# Mutating an antibody Fv against GTP cyclohydrolase 1 feedback regulatory protein

Target, GTP cyclohydrolase 1 feedback regulatory protein (residues cited without a prefix): MPYILVKGNLAPFVDNPFWKVSVSGLKSEDITQLERFSCEISNQVTVQYYKHPCVILTALEVLGYQVVASTTAGQNEFLWTMRKEFPEPEPDDGKLV

Starting Fv (heavy chain H: and light chain L:, each numbered sequentially): VH: DVQLQESGPSLVKPSQTLSLTCSVTGDTSRVVYLSWIRKFPGNRLEYMGYVSDAGYTYYNPSLKSRISITRDTSKNQYYLDLNSVTTEDTATYYCANWNLDYWGQGTLVTVSA VL: DIVLTQSPATLSVTPGNSVSLSCRASQSIEYYLHWYQQKSHESPRLLIKYMSERESGIPSRFSGSGSGTDFTLSINSVETEDFGMYFCQQNESKPRTFGGGTKLEIK

Here is the predicted structure of the unmutated complex.
Amino acid sequence: MPYILVKGNLAPFVDNPFWKVSVSGLKSEDITQLERFSCEISNQVTVQYYKHPCVILTALEVLGYQVVASTTAGQNEFLWTMRKEFPEPEPDDGKLV
Amino acid sequence: DVQLQESGPSLVKPSQTLSLTCSVTGDTSRVVYLSWIRKFPGNRLEYMGYVSDAGYTYYNPSLKSRISITRDTSKNQYYLDLNSVTTEDTATYYCANWNLDYWGQGTLVTVSA
Amino acid sequence: DIVLTQSPATLSVTPGNSVSLSCRASQSIEYYLHWYQQKSHESPRLLIKYMSERESGIPSRFSGSGSGTDFTLSINSVETEDFGMYFCQQNESKPRTFGGGTKLEIK
């Protein structure tokens, strides 16, 4: 899947864990490359991390994901849509991208 | 719910390979990574390693050249091989998911001449 | 490897009394410390994750606290079903490691 959804809080929660960042759409390859961050895996595609959203977003950017949209999703709840370039054939017009 | 169950021989001779199977039934989508953990006599627990559904592995450095964790994608089965065992490898062996919140019942393997 | 040292090794308690179990890490693991219970002939059961978050279905008499290197599992008003082994486990650094355990037994 070329898109992942990242959801997290920007104000720390009152009690530990202060930060919860949920990422939907990760593959095992991505999860393995981020294994330095403690996480829980719920269902086959949802992973919860316990670091500030900027830490997780930065790590995902190193893997090649880029933020393409962001919005609020409720009180102290923010959503980032990220996209990784999907390897697809070049356009048939012969131009390089 | 997901169920994990270990199986294999309960007695292995020194210098042989200890081979165990973890069978996963029920909601197998909850097992993206499969871990092996062992408990020695005297209640010491050791995390042995994992294999992912894509085949990525991690092995505890204490076991590095002796351990292999594999899977059969068509059977929802995961395998532990531990080579060149000694009596110090006598333990109860568990399989578990990544979160370590779903565990098999454990299987005691005794290494004895 | 991060060493987790649990104390005491054995804790004798009369049901109804409260107890605290200690886990100490050889270096900071922030709050990436988890607690397990293991009764005889059973598999480990996750009680508390990330220092203080109770797993679903775990009675409220169990609670966790601490930070950095020093962690405590508290059991208020111990019940007869609570006797058994308790292990702490960290996943801040690889390999994941477990404490040596505390045996909770009837006095």

All structures and outcomes here were computed, and none was measured.

## H:Ser29→Ala and L:Tyr32→Asn

With these mutations, predicted binding stayed about level, and the starting design remained the incumbent. In CDR-L1, L:Asn32 traded the tyrosine's hydrogen bonds to Lys51 and the Tyr50 backbone for one to Ser38, perhaps offsetting the loss. H:Ser29 had only grazed the target.

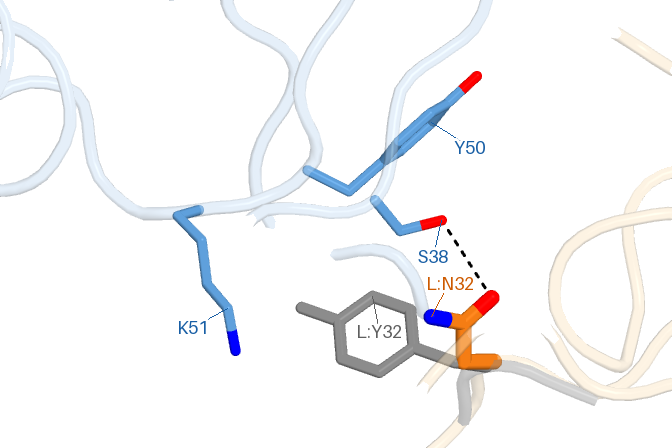
L:Tyr32→Asn beside Ser38, Tyr50 and Lys51, with the old side chain gray, the new one orange and target residues blue. Only one of the repeated predictions is pictured each time, with dashes for its possible hydrogen bonds; the description keeps to bonds found in a majority of the models.

## H:Tyr56→Phe and L:Tyr32→Phe

This mutant was predicted to associate about as readily as the incumbent and was not kept. L:Phe32 replaced hydrogen bonding with packing against Tyr50 and Lys51, while H:Phe56 in CDR-H2 lost only Ser28. Both hydroxyls appeared dispensable.

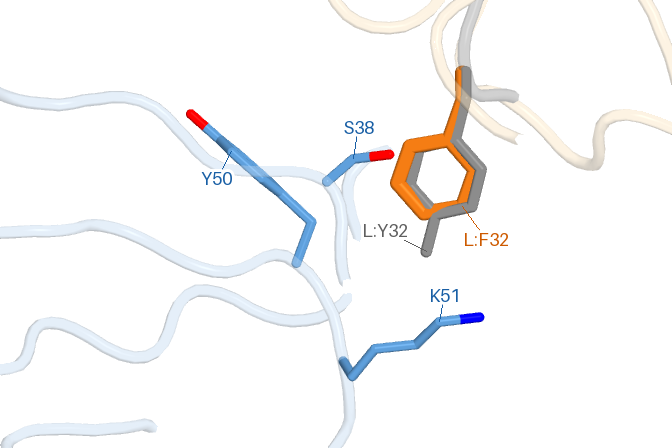
L:Tyr32→Phe with target Ser38, Tyr50 and Lys51.

## H:Trp98→Phe and L:Tyr32→Gln

In the modelled complex, this mutant bound far less favorably than the incumbent. No reliable pose emerged, so the cause was unclear. H:Trp98 in CDR-H3 had packed against Cys39 and Ile41 and hydrogen-bonded to the Cys39 backbone, a bond that a phenyl ring cannot make.

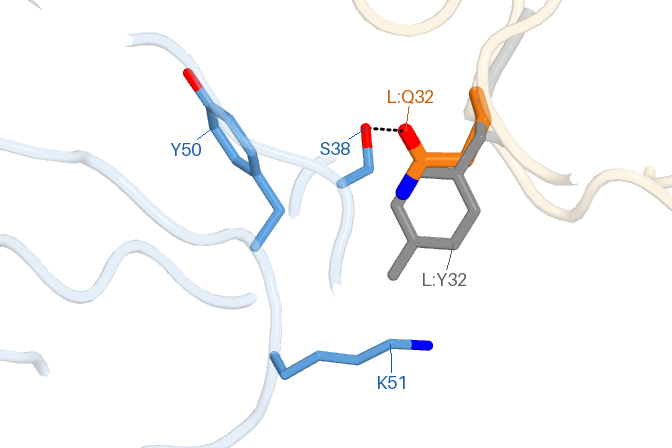
L:Tyr32→Gln near target Ser38, Tyr50 and Lys51.

## H:Tyr56→Asn and L:Tyr50→Leu

These mutations left predicted binding flat and were dropped. H:Asn56 touched only Thr32. In CDR-L2, L:Leu50 kept contact with target Tyr50 but lost Ser38, Cys39 and Glu40. New packing by neighboring residues may have compensated.

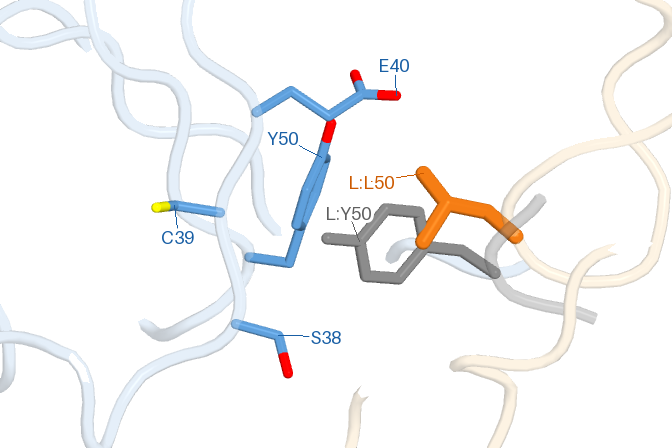
L:Tyr50→Leu with target Ser38, Cys39, Glu40 and Tyr50.

## H:Tyr33→Phe and L:Tyr32→Phe

With both phenylalanines in place, the binder was predicted to bind better and became the incumbent. In CDR-H1, H:Phe33 gave up hydrogen bonds to Ser28 and Thr32 and instead packed against both, alongside Ile31 and Ile41. L:Phe32 packed as in its earlier mutant. A nonpolar ring may suit this helix face, although neither mutation was tested alone.

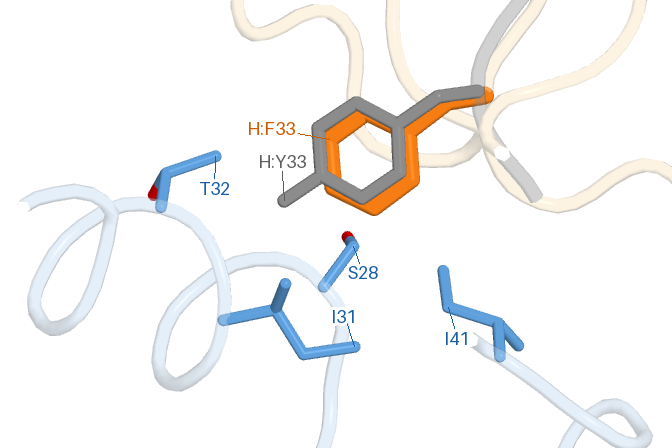
H:Tyr33→Phe against target Ser28, Ile31, Thr32 and Ile41.

## H:Phe33→Leu and H:Trp98→Ser

This mutant was predicted to associate far less readily than the incumbent. H:Leu33 reached only Thr32, and H:Ser98 lost the Cys39 hydrogen bond and scarcely met Ile41. Removing both rings probably left the hydrophobic patch around Ile31 and Ile41 poorly covered.

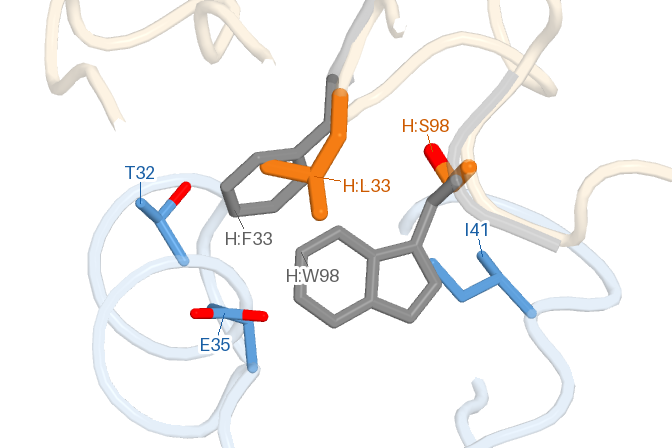
H:Phe33→Leu and H:Trp98→Ser near target Thr32, Glu35 and Ile41, with the old binder overlaid on the new pose.

## H:Phe33→Tyr and H:Asp53→Ser

Modelled binding was far less favorable for this mutant. H:Tyr33 recovered its original hydrogen bonds, but H:Ser53 in CDR-H2 lost the aspartate's bond to Ser28. Nearby, H:Tyr50 and H:Trp98 lost some packing. Either mutation could have contributed.

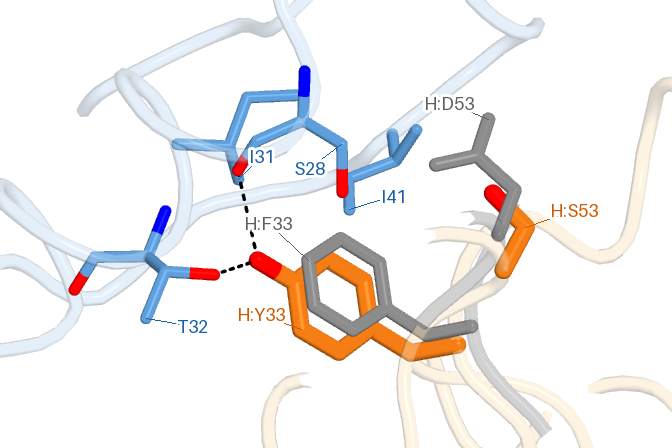
H:Phe33→Tyr and H:Asp53→Ser with target Ser28, Ile31, Thr32 and Ile41.

## H:Asp53→Phe and H:Asn99→Tyr

When these mutations were applied, predicted binding fell sharply and no dependable pose remained. H:Asp53 had bonded to Ser28, while H:Asn99 in CDR-H3 had packed against Glu40 and bonded to the Ile41 backbone. Bulky rings may have fitted poorly at these small polar sites.

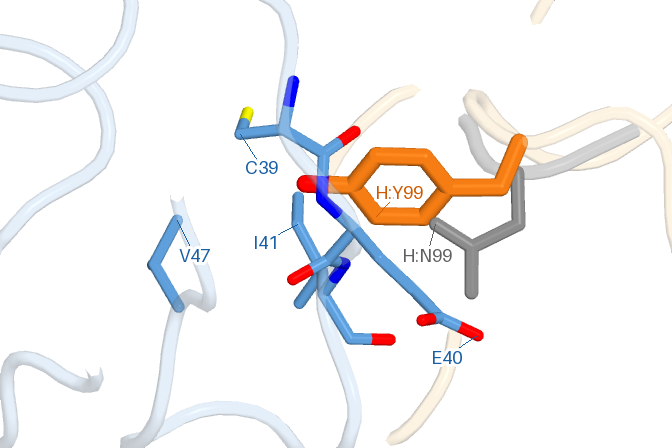
H:Asn99→Tyr overlaid on the earlier pose, beside target Cys39, Glu40, Ile41 and Val47.

## H:Phe33→Trp and H:Trp98→Ala

With this pair, the binder was expected to bind far worse. H:Trp33 packed against Ile31 and Glu35, but H:Ala98 hardly reached Ile41, and the hydrogen bonds from H:Tyr50 to Glu35 and H:Asp53 to Ser28 disappeared. A tryptophan at H:33 apparently could not stand in for the one at H:98.

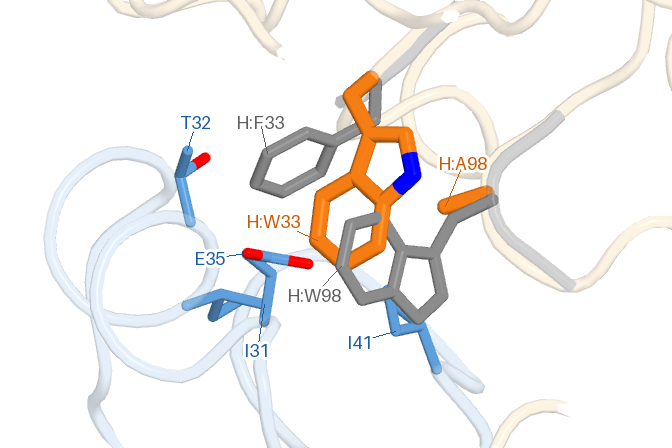
H:Phe33→Trp and H:Trp98→Ala near target Ile31, Thr32, Glu35 and Ile41, with the old binder overlaid on the new pose.

## H:Ala54→Thr and L:Asn91→Thr

This mutant was predicted to associate more readily and became the incumbent. In CDR-L3, L:Asn91 had bonded to Ser38 through its backbone, whereas L:Thr91 could use its side chain. L:Tyr50 also gained a bond to Ser38. Since H:Thr54 only brushed the helix, better pairing with Ser38 was a plausible, unproven explanation.

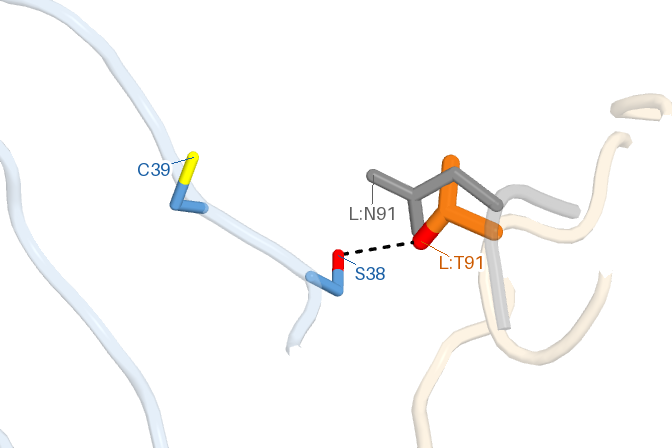
L:Asn91→Thr beside target Ser38 and Cys39.

## H:Asn99→Arg and L:Thr91→Ser

In the calculations, this mutant bound far less favorably and had no trustworthy pose. Arginine might have paired with Glu40, but its length may have prevented the close approach H:Asn99 made to the Ile41 backbone. The milder change at L:91 could not be judged separately.

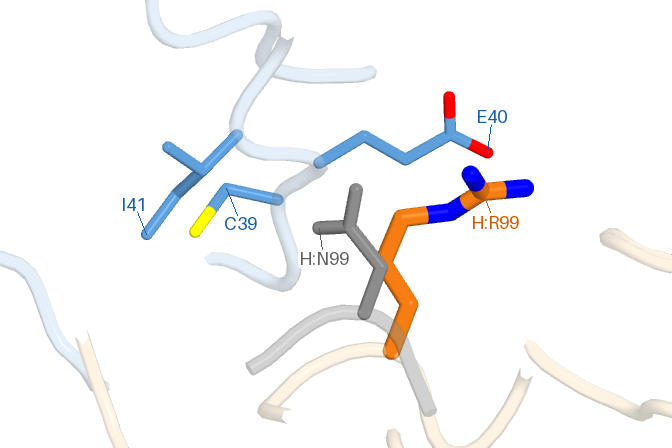
H:Asn99→Arg near target Cys39, Glu40 and Ile41.

## H:Trp98→Phe and L:Lys49→Tyr

These mutations sent predicted binding steeply down. H:Phe98 still packed against Cys39 and Ile41 but lost Ile31, Glu35 and the backbone hydrogen bond. In the framework, L:Tyr49 forfeited the salt bridge to Glu40. Packing alone seemed unable to replace these polar contacts.

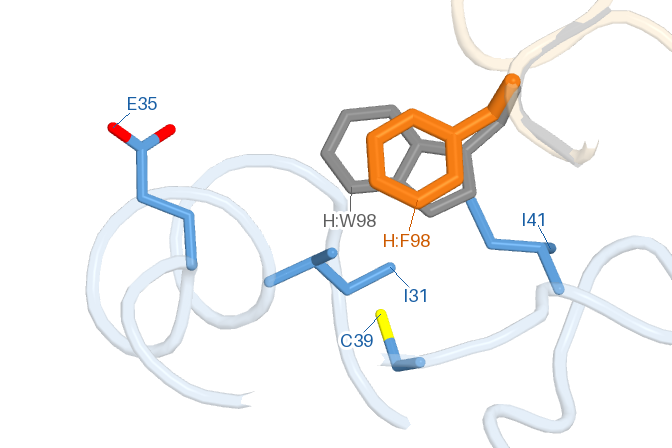
H:Trp98→Phe with target Ile31, Glu35, Cys39 and Ile41.

## H:Val32→Thr and L:Lys94→Leu

With these in place, the binder was predicted to bind better and became the incumbent. H:Thr32 packed against Ile41, which the valine had only grazed. In CDR-L3, L:Leu94 lost the salt bridge to Glu35 but kept its packing, and H:Tyr56 gained a hydrogen bond to that glutamate. Glu35 apparently did not need the lysine's charge.

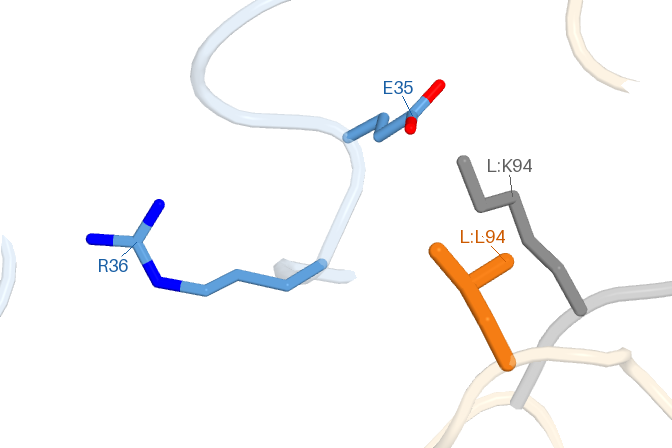
L:Lys94→Leu beside target Glu35 and Arg36.

## H:Ser29→Asn and L:Tyr31→Asp

This mutant was predicted to associate far less readily, with no convincing pose. H:Ser29 had been peripheral, whereas L:Tyr31 in CDR-L1 had packed against Asn16, Pro17, Phe18 and Tyr50 and bonded to the Trp19 and Tyr50 backbones. Replacing that broad ring with a small charged group was the likelier cause.

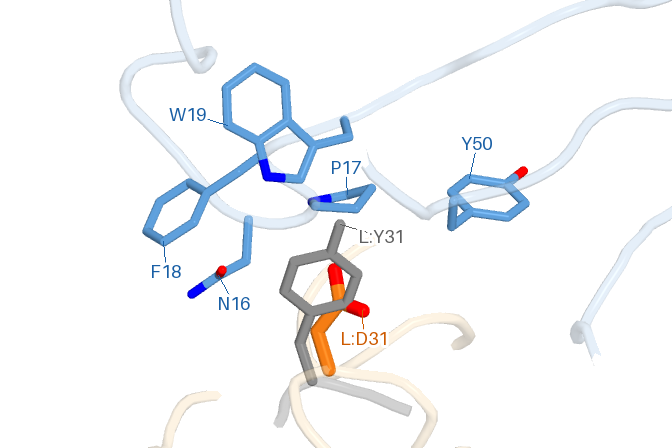
L:Tyr31→Asp overlaid on the earlier pose, among target Asn16, Pro17, Phe18, Trp19 and Tyr50.

## H:Tyr58→Lys and L:Phe32→Asp

Modelled binding was less favorable than the incumbent's. H:Lys58 in CDR-H2 formed a salt bridge with Glu35, and L:Asp32 formed one with Lys51. However, the phenylalanine's packing vanished, as did the contacts between H:Tyr56 and Glu35. The new charge pairs probably failed to repay those losses.

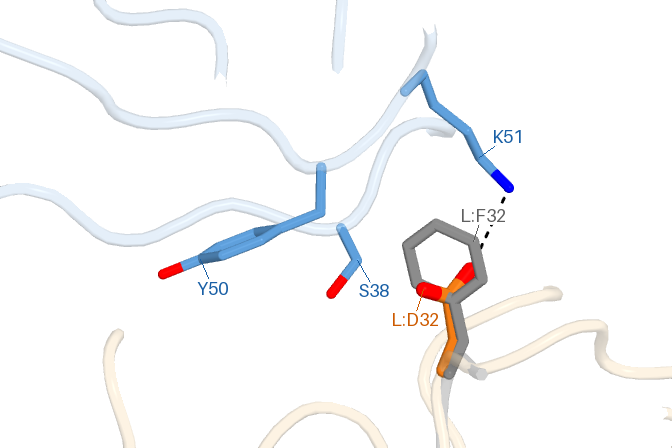
L:Phe32→Asp with target Ser38, Tyr50 and Lys51.

## H:Asn99→Tyr and L:Met51→Arg

Predicted binding dropped greatly with these mutations, leaving no reliable pose. L:Met51 in CDR-L2 had packed against Asn16, so its replacement may have mattered. Still, this was the third such result with a larger residue at H:99, suggesting little room beside the target strand.

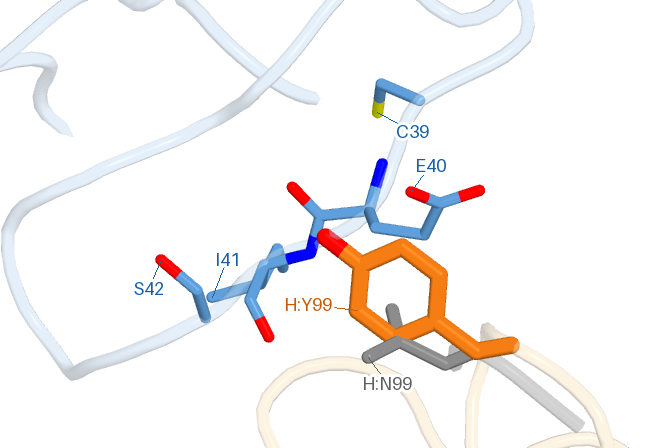
H:Asn99→Tyr overlaid on the earlier pose, near target Cys39, Glu40, Ile41 and Ser42.

## H:Thr54→Glu and L:Glu53→Gln

With this pair, the binder was expected to bind worse. In CDR-L2, L:Gln53 exchanged the salt bridge to Lys20 for packing against Pro17. H:Glu54 lay near Glu29, where like charges could repel, and H:Tyr56 lost Glu35. Either mutation might have been responsible.

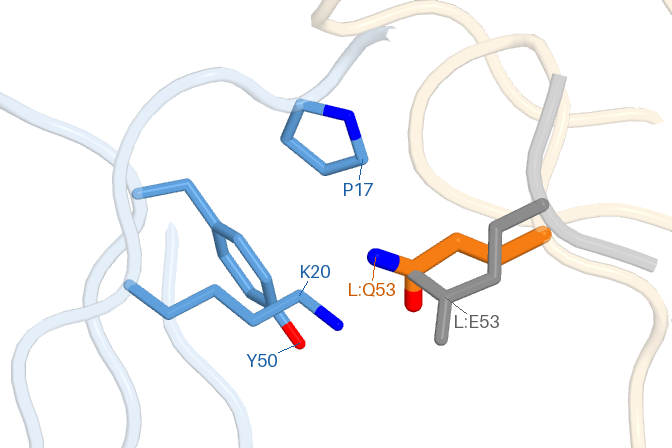
L:Glu53→Gln with target Pro17, Lys20 and Tyr50.

## The final design

The best design carried H:Val32→Thr, H:Tyr33→Phe, H:Ala54→Thr, L:Tyr32→Phe, L:Asn91→Thr and L:Lys94→Leu. It was predicted to bind far better than the starting design, with a confidently modelled interface.

Final sequence: VH: DVQLQESGPSLVKPSQTLSLTCSVTGDTSRVTFLSWIRKFPGNRLEYMGYVSDTGYTYYNPSLKSRISITRDTSKNQYYLDLNSVTTEDTATYYCANWNLDYWGQGTLVTVSA VL: DIVLTQSPATLSVTPGNSVSLSCRASQSIEYFLHWYQQKSHESPRLLIKYMSERESGIPSRFSGSGSGTDFTLSINSVETEDFGMYFCQQTESLPRTFGGGTKLEIK

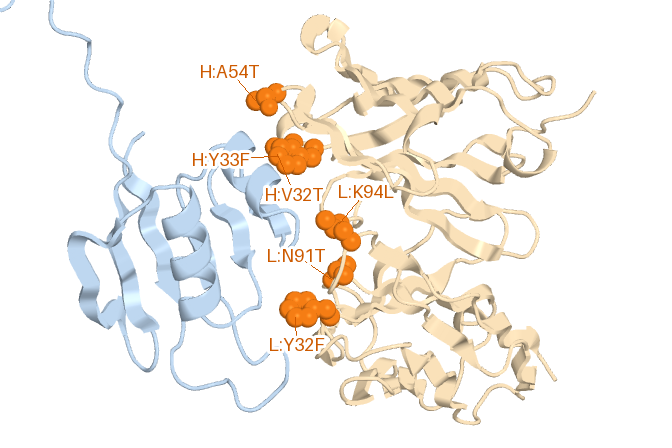
The final complex, with the target pale blue, the binder pale orange and side chains differing from the start as orange spheres.

## What the target wants from a binder

Because mutations came in pairs, these preferences are inferences. The predictions favored an aromatic core: H:Phe33 against the helix at Ser28, Ile31 and Thr32, and H:Trp98 against Cys39 and Ile41, with its backbone hydrogen bond. They also favored L:Tyr31 across the loop from Asn16 to Trp19, and L:Phe32 against Tyr50 and Lys51, although tyrosine and asparagine were tolerated at L:32.

Around these rings, the predictions favored compact polar side chains: H:Asn99 for the Ile41 backbone, H:Asp53 for Ser28 and L:Thr91 for Ser38. The salt bridges from L:Lys49 to Glu40 and L:Glu53 to Lys20 appeared worth keeping, while Glu35 was well served by tyrosine hydrogen bonds and leucine packing.

The predictions argued against shrinking H:Trp98, enlarging H:Asn99, replacing H:Asp53, or trading the CDR-L1 rings for aspartate, even where a new salt bridge resulted.